Side-chain changes in a minibinder against a WGR domain-containing protein

The target was a WGR domain-containing protein, and the sequence used may be just one domain of it. The binder was a helical miniprotein of 90 residues.

Target sequence: MRIISQDGMIDVPYEMIALHECDGKIRMNMAGDTGKGTVLAEYSTEAKARKAMEMLHEAYICFSAYKQMSKEQKKILVEVALENERKAIFGLFQFPADDEVEV

Starting binder: MSKEEKILRVILDAVLQFGKNMSEKSKEELLLRAAEKIVVKYEDKSAEIKEKVLKGFEELTEEFPDVKDSPTVKKGLRLIRKSVEKAKKQ

Here is the predicted structure of the unmutated complex.
């Protein structure tokens, strides 16, 4: 699954990065990277950042479940999915803007 | 087993596999959306087929014990029951 940064300028594979939250910032590190990590998203509160991480986790659950389904099941699920679930099914998650996160 | 029943089983199994690991809120929304789509899909079917749809959806909700009694899931069940009752009056 591809993770797109909040500003749309960074695109990374979820399976190859470590994500961490501190002080409302969501950062990623790649294997062998010992620095602070690259900012993927920043939120006005830690509660919003945690919610954004929960949204990412839910997207990955949807992606993983969809990927394991038959062609017939996949066709059915596309019809019932909400917009965010549809993006996850296609292997895409972008961190939402600060004002798009409700806690 | 009829063509409609085979299709129903595929739908219900797909919803179960997709939803089983979701959060409680997401499970509720998925089940309501599934009920809404099922009502439309089976709109022109006999009361007998719609009763099988209702039974199948009830069985599906039992696979989600954490949310089966929520107002949202009960709303989904009511939508299907109304569709069954409408078919019986024709």
């Amino acid at each position: 699954m591809r993770i797109i940064s909040q500003d749309g300028m960074i695109d990374v594979p979820y399976e190859m990065i470590a994500l961490h939250e501190c002080d409302g910032k969501i950062r990623m590190n790649m294997a062998g990277d010992t620095g602070k990590g690259t900012v993927l998203a920043e939120y006005s509160t830690e509660a919003k950042a945690r919610k954004a991480m929960e949204m990412l986790h839910e997207a990955y659950i949807c992606f993983s479940a969809y990927k394991q389904m038959s062609k017939e099941q996949k066709k059915i699920l596309v019809e019932v999915a909400l917009e965010n679930e549809r993006k996850a099914i296609f292997g895409l998650f972008q961190f939402p803007a600060d004002d798009e996160v409700e806690v | 087993m009829s063509k409609e029943e085979k299709i129903l089983r595929v739908i219900l199994d797909a919803v179960l596999q997709f939803g089983k690991n979701m959060s409680e809120k997401s499970k509720e929304e998925l089940l309501l959306r599934a009920a809404e789509k099922i009502v439309v899909k089976y709109e022109d079917k006999s009361a007998e087929i719609k009763e099988k749809v209702l039974k199948g959806f009830e069985e599906l909700t039992e696979e989600f014990p954490d949310v089966k009694d929520s107002p949202t899931v009960k709303k989904g069940l009511r939508l299907i029951r109304k569709s069954v009752e409408k078919a019986k009056k024709q």

The site was mostly helical and ran from the target's Glu58 to Ile89. It combined nonpolar side chains, including Ile61, Cys62, Met69, Ile76, Leu77, Val80 and Leu82, with the acidic Glu58, Glu72, Glu79 and Glu85. The starting binder met it with its first two helices and the loop between them. All structures and shifts in binding described here came from computation, not experiment. Each mutant was built on, and compared with, the best design up to that point, called the working design.

1. Changing binder Val10 to Thr, in helix 1, was predicted to be beneficial. Valine had rested against the target's Glu72 and Ile76, whereas threonine kept only Glu72, and binder Ser23 lost its backbone hydrogen bond to target Glu58. Threonine has valine's shape with a hydroxyl in place of one methyl, which may suit a spot beside an acid, but the contacts did not explain the gain. This became the working design.

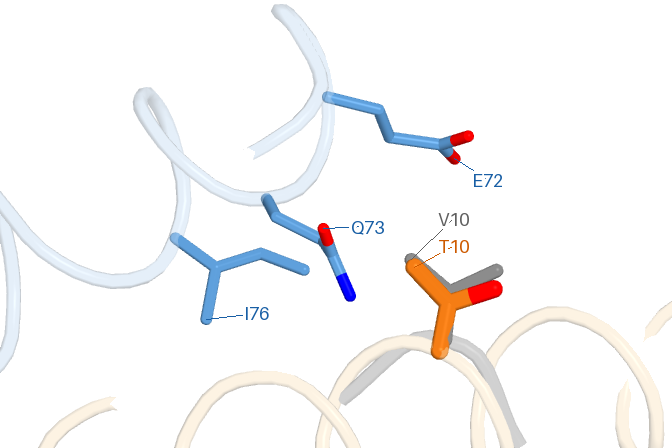
Binder Val10 to Thr beside target Glu72, Gln73 and Ile76, with the old side chain gray, the new one orange and the target's residues blue. These views use one predicted model apiece and draw its polar contacts as dashes; only those that persist from model to model count as bonds in the text.

2. Binder Ile11 to Trp and Val15 to Lys, both in helix 1, were predicted to be severely damaging together. Ile11 had lain against target Ile76, and Val15 had grazed target Leu77. The mutant could not be placed reliably on the target. A bulky ring or a charge next to this nonpolar patch could have been responsible, and both were discarded.

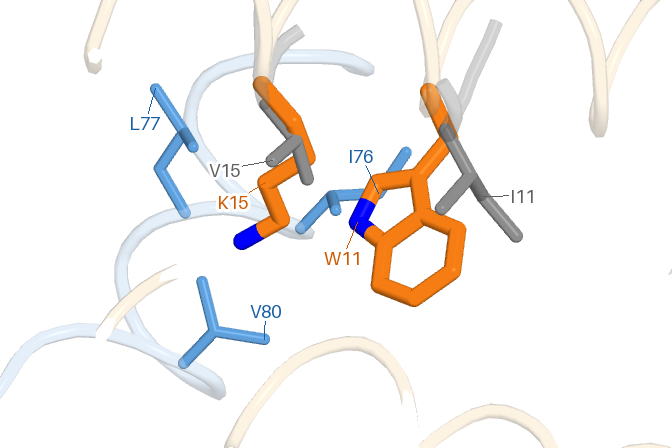
Binder Ile11 to Trp and Val15 to Lys, overlaid on the earlier pose, with target Ile76, Leu77 and Val80.

3. The mutant with Asn21 to Asp and Met22 to Arg, in the binder's loop, was inferior by the score. Met22 had only brushed the target's Glu58, Cys62 and Glu85, while arginine formed salt bridges to both glutamates and leaned on Cys62. Position 21 stayed in faint contact with target Ile61. The new bridges looked favorable, so the aspartate may have been the cost, given the acidic surface nearby. The pair was not kept.

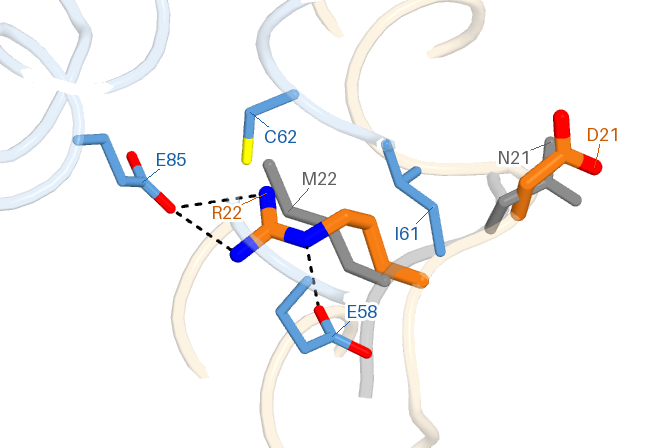
Binder Met22 to Arg and Asn21 to Asp with target Glu58, Ile61, Cys62 and Glu85.

4. Four binder changes, Phe18 to Tyr, Ser23 to Ala, Leu30 to Ile and Lys37 to Leu, were predicted to be very harmful and were dropped. Phe18, in helix 1, had nestled among the target's Cys62, Met69, Leu77, Glu85 and Ile89. Ser23 in the loop had hydrogen-bonded to target Glu58, and Leu30 and Lys37 in helix 2 had pressed on target Val80. No dependable complex emerged. Adding a hydroxyl in a largely greasy pocket and removing one beside an acid were both plausible causes.

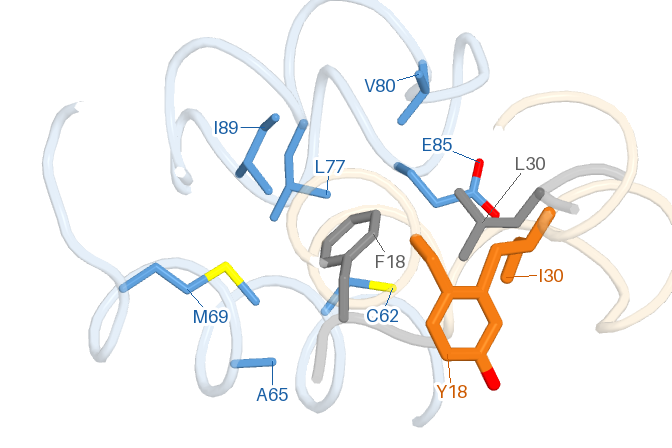
Binder Phe18 to Tyr and Leu30 to Ile, overlaid on the earlier pose, with target residues including Cys62, Met69, Leu77, Val80 and Ile89.

5. Combining Met22 to Arg in the binder's loop with Lys37 to Phe in helix 2 was predicted to be advantageous. The arginine again bridged target Glu58 and Glu85, and it now lay along both Ile61 and Cys62. Its charged tip and long aliphatic stem suit such a mixed surface. Phe37 kept the lysine's contact with target Val80 and added Glu79. Neither change was tested alone, so they shared the credit, and both entered the working design.

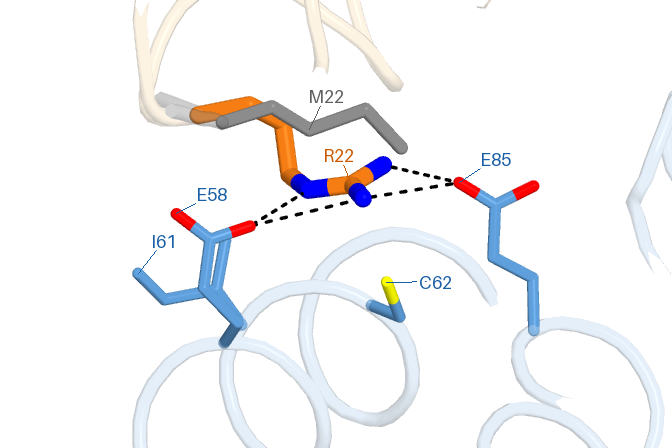
Binder Met22 to Arg with target Glu58, Ile61, Cys62 and Glu85.

6. Binder Gln17 to Lys, Phe18 to Tyr, Asn21 to Val and Glu29 to Arg were predicted to be strongly deleterious as a set. Lys17 remained marginal, while Val21 settled against target Ile61 and Cys62, and Arg29 in helix 2 against target Leu82. However, Tyr18 lost phenylalanine's contacts with target Met69 and Glu85, and binder Arg22 lost target Ile61 and its bridge to Glu58. The new packing apparently did not repay these losses, and nothing was carried forward.

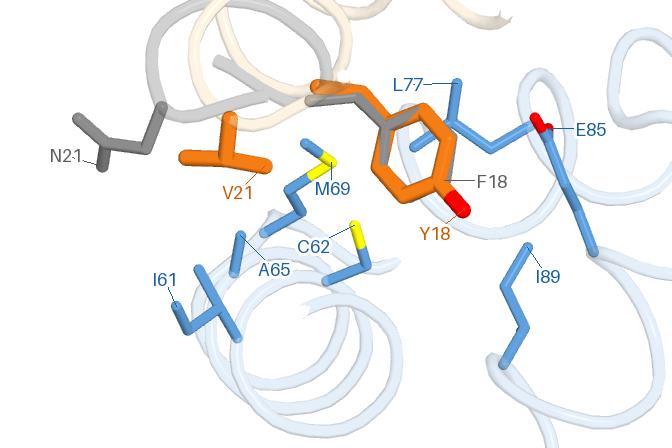
Binder Phe18 to Tyr and Asn21 to Val with target residues including Ile61, Cys62, Met69, Leu77 and Ile89.

7. Binder Ser26 to Arg, in helix 2, was far inferior by the score. Serine had made a hydrogen bond to target Glu58, but arginine only skimmed the target's Glu58, Leu82, Asn84 and Glu85, without forming a salt bridge. Binder Arg22 also came away from target Ile61 and Cys62. The position seemed to need a short hydrogen-bonding side chain more than another positive charge, and serine stayed.

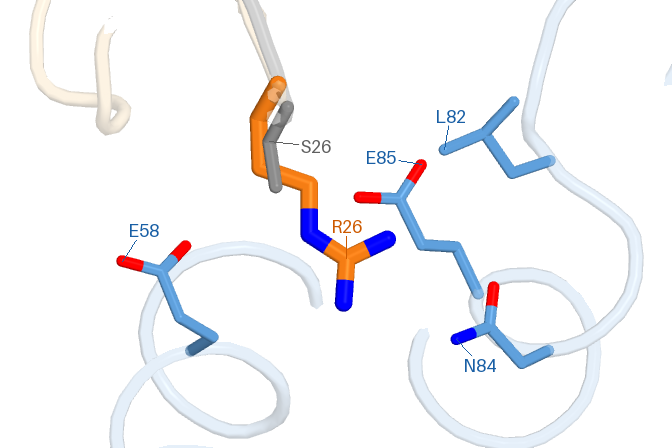
Binder Ser26 to Arg with target Glu58, Leu82, Asn84 and Glu85.

8. On its own, binder Asn21 to Asp was predicted to be highly damaging. The loop asparagine had hardly touched target Ile61, yet the mutant had no trustworthy binding pose, so the contacts gave no explanation. An added negative charge near target Glu58 or an altered loop shape might have contributed. Asparagine was retained.

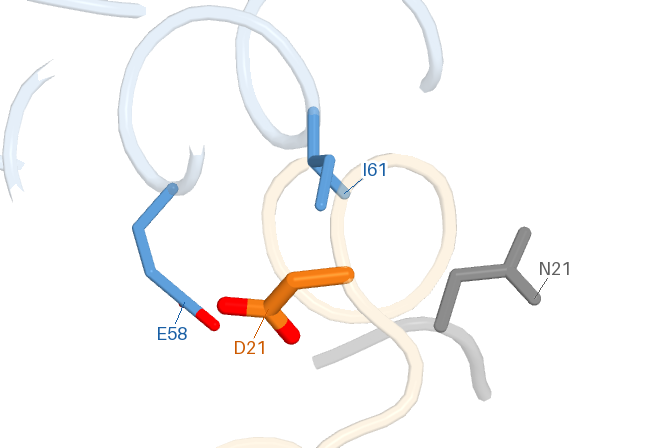
Binder Asn21 to Asp, overlaid on the earlier pose, with target Glu58 and Ile61.

9. The score put binder Asn21 to His with Ala34 to Phe far below the working design. Histidine made firmer contact with target Ile61 than asparagine had, while Phe34 in helix 2, like alanine, scarcely reached target Val80. Meanwhile binder Arg22 lost its bridge to target Glu58 and its hold on Ile61 and Cys62. Either larger residue could have displaced it, and both were rejected.

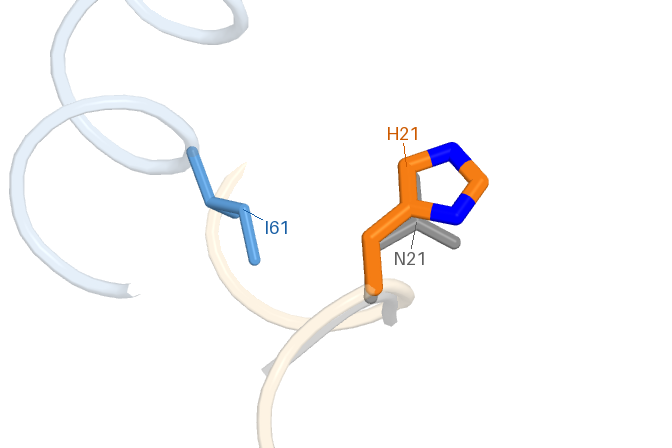
Binder Asn21 to His with target Ile61.

10. Binder Ile7 to Phe, Ile11 to Thr and Gln17 to Met in helix 1, together with the binder's own Glu58 to Lys in helix 3, were predicted to be helpful. Phe7 reached target Ile76, with which isoleucine had made no lasting contact, and Thr11 still touched it. Met17 lay against target Gln68 and Met69, where glutamine had only grazed Ala65 and Met69. Binder position 58 remained out of contact. In helix 2, Phe37 gained target Ile76 and Lys41 formed a salt bridge to target Glu79. Broader nonpolar coverage was a likely reason, though no single change could be credited. All four joined the working design.

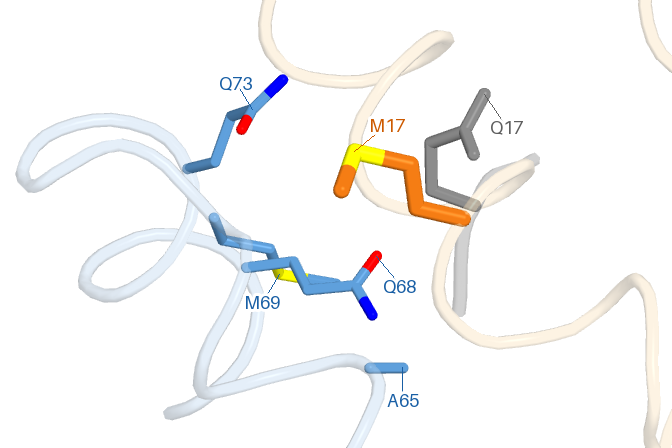
Binder Gln17 to Met with target Ala65, Gln68, Met69 and Gln73.

11. A mutant carrying binder Met17 to Glu, Arg22 to Ala, Ser26 to Gln and Phe37 to Leu was predicted to be severely deleterious. It could not be docked with any certainty and was set aside. These changes removed the methionine on target Gln68 and Met69, the arginine between target Glu58 and Glu85, the serine bonded to Glu58, and the ring over Ile76, Glu79 and Val80. With so much altered, the individual costs could not be separated.

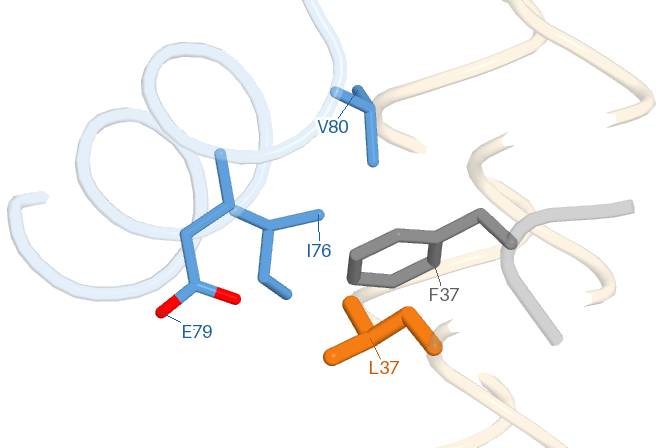
Binder Phe37 to Leu with target Ile76, Glu79 and Val80.

12. Binder Leu30 to Arg, in helix 2, was predicted to be very harmful. Leucine had been in only light contact with target Val80, but the mutant gave no credible complex. A long charged side chain may have fitted poorly beside that nonpolar residue or disturbed the binder's own packing. Leucine stayed.

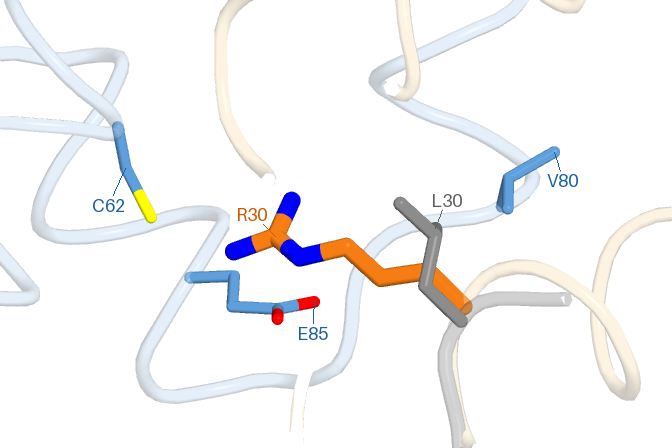
Binder Leu30 to Arg, overlaid on the earlier pose, with target Cys62, Val80 and Glu85.

13. One helical turn further on, binder Ala34 to Ile was also much inferior by the score and was not kept. Alanine had just brushed target Val80, and with isoleucine no reliable pose was found. Together with the Phe34 mutant, this suggested little room for a larger side chain, although the contacts did not show why.

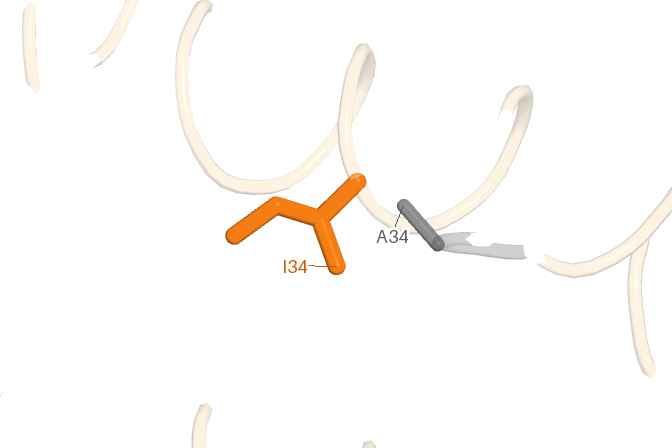
Close-up of binder Ala34 to Ile, with no target residue near enough to be drawn.

14. Binder Asn21 to Asp, now made in the updated working design, was again predicted to be strongly damaging. Asparagine still only grazed target Ile61, and the mutant again lacked a dependable pose. The changes adopted since mutant 8 had not made room for it, and it was discarded.

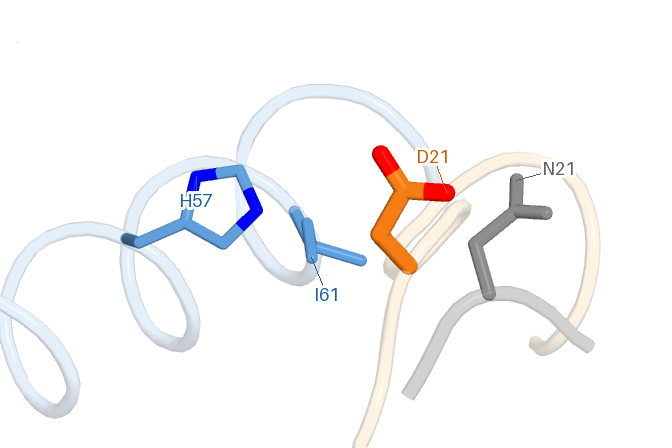
Binder Asn21 to Asp, overlaid on the earlier pose, with target His57 and Ile61.

15. Binder Phe7 to Tyr, Asp13 to Leu, Met17 to Glu and Arg22 to Met were together predicted to be highly deleterious. Tyr7 kept target Ile76, and position 13 remained marginal at target Gln73. Glu17 gave up methionine's close fit against target Gln68 and Met69. Met22 lay against target Glu58, Cys62 and Glu85 but could not form salt bridges, and binder Arg33 lost its own bridge to Glu85. The lost charge pairing and packing probably both mattered, and the set was dropped.

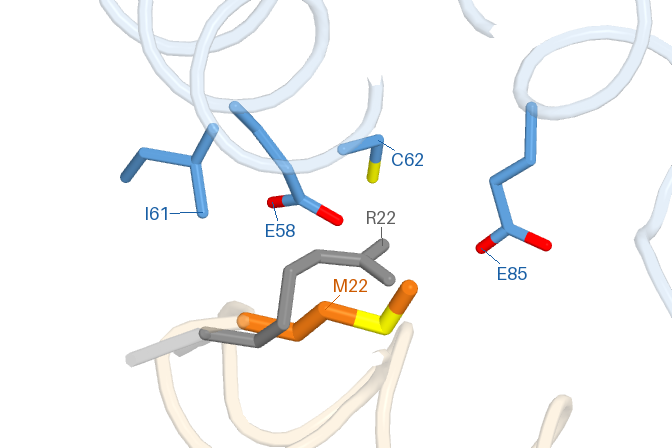
Binder Arg22 to Met with target Glu58, Ile61, Cys62 and Glu85.

16. Binder Asn21 to Asp paired with Val40 to Lys was predicted to be neutral. Asp21 grazed target Ile61 as asparagine had, and position 40 in helix 2 made no persistent target contact with either residue. Compared with mutant 14, the lysine appeared to offset the aspartate, perhaps by restoring the net charge, but no contact accounted for this. The working design was unchanged.

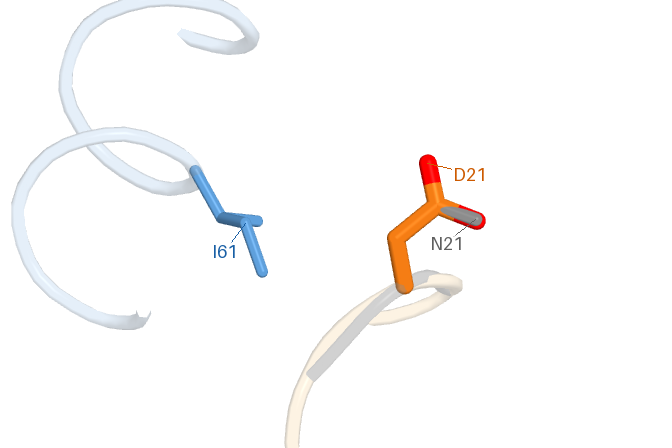
Binder Asn21 to Asp with target Ile61.

The best design overall was mutant 10, which was far superior to the start by the score and had a confidently modelled interface. It carried Ile7 to Phe, Val10 to Thr, Ile11 to Thr, Gln17 to Met, Met22 to Arg, Lys37 to Phe and Glu58 to Lys.

Final binder: MSKEEKFLRTTLDAVLMFGKNRSEKSKEELLLRAAEFIVVKYEDKSAEIKEKVLKGFKELTEEFPDVKDSPTVKKGLRLIRKSVEKAKKQ

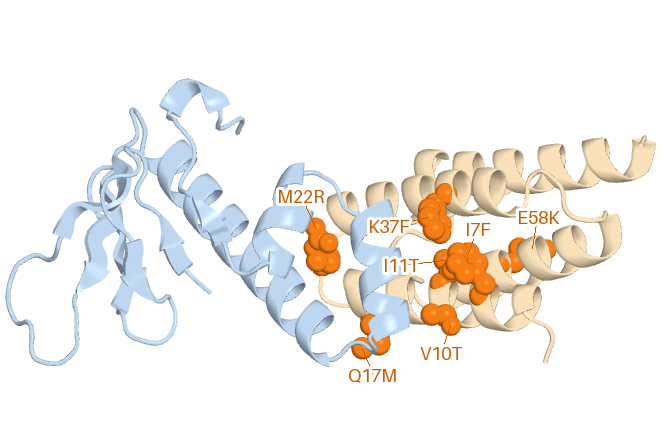
The whole final complex, with the target pale blue, the binder pale orange and the side chains that differ from the start shown as orange spheres.

The predictions favored nonpolar cover for the middle of this site: binder Phe18 among target Cys62, Met69, Leu77 and Ile89, Met17 on target Met69, and Phe7 and Phe37 around target Ile76, with compact threonines at binder positions 10 and 11. The target's acids were best met by binder Arg22 at Glu58 and Glu85, Arg33 at Glu85 and Lys41 at Glu79, with Ser23 and Ser26 hydrogen-bonding to Glu58. Many of these preferences rested on grouped changes or on modelled contacts alone.

The clearest things to avoid in the binder, by prediction, were arginine at 26 or 30, isoleucine at 34 and an uncompensated aspartate at 21. Trp11, Lys15, Glu17, Tyr18, Phe34 and removal of Arg22 were suspect too, but were only seen alongside other changes.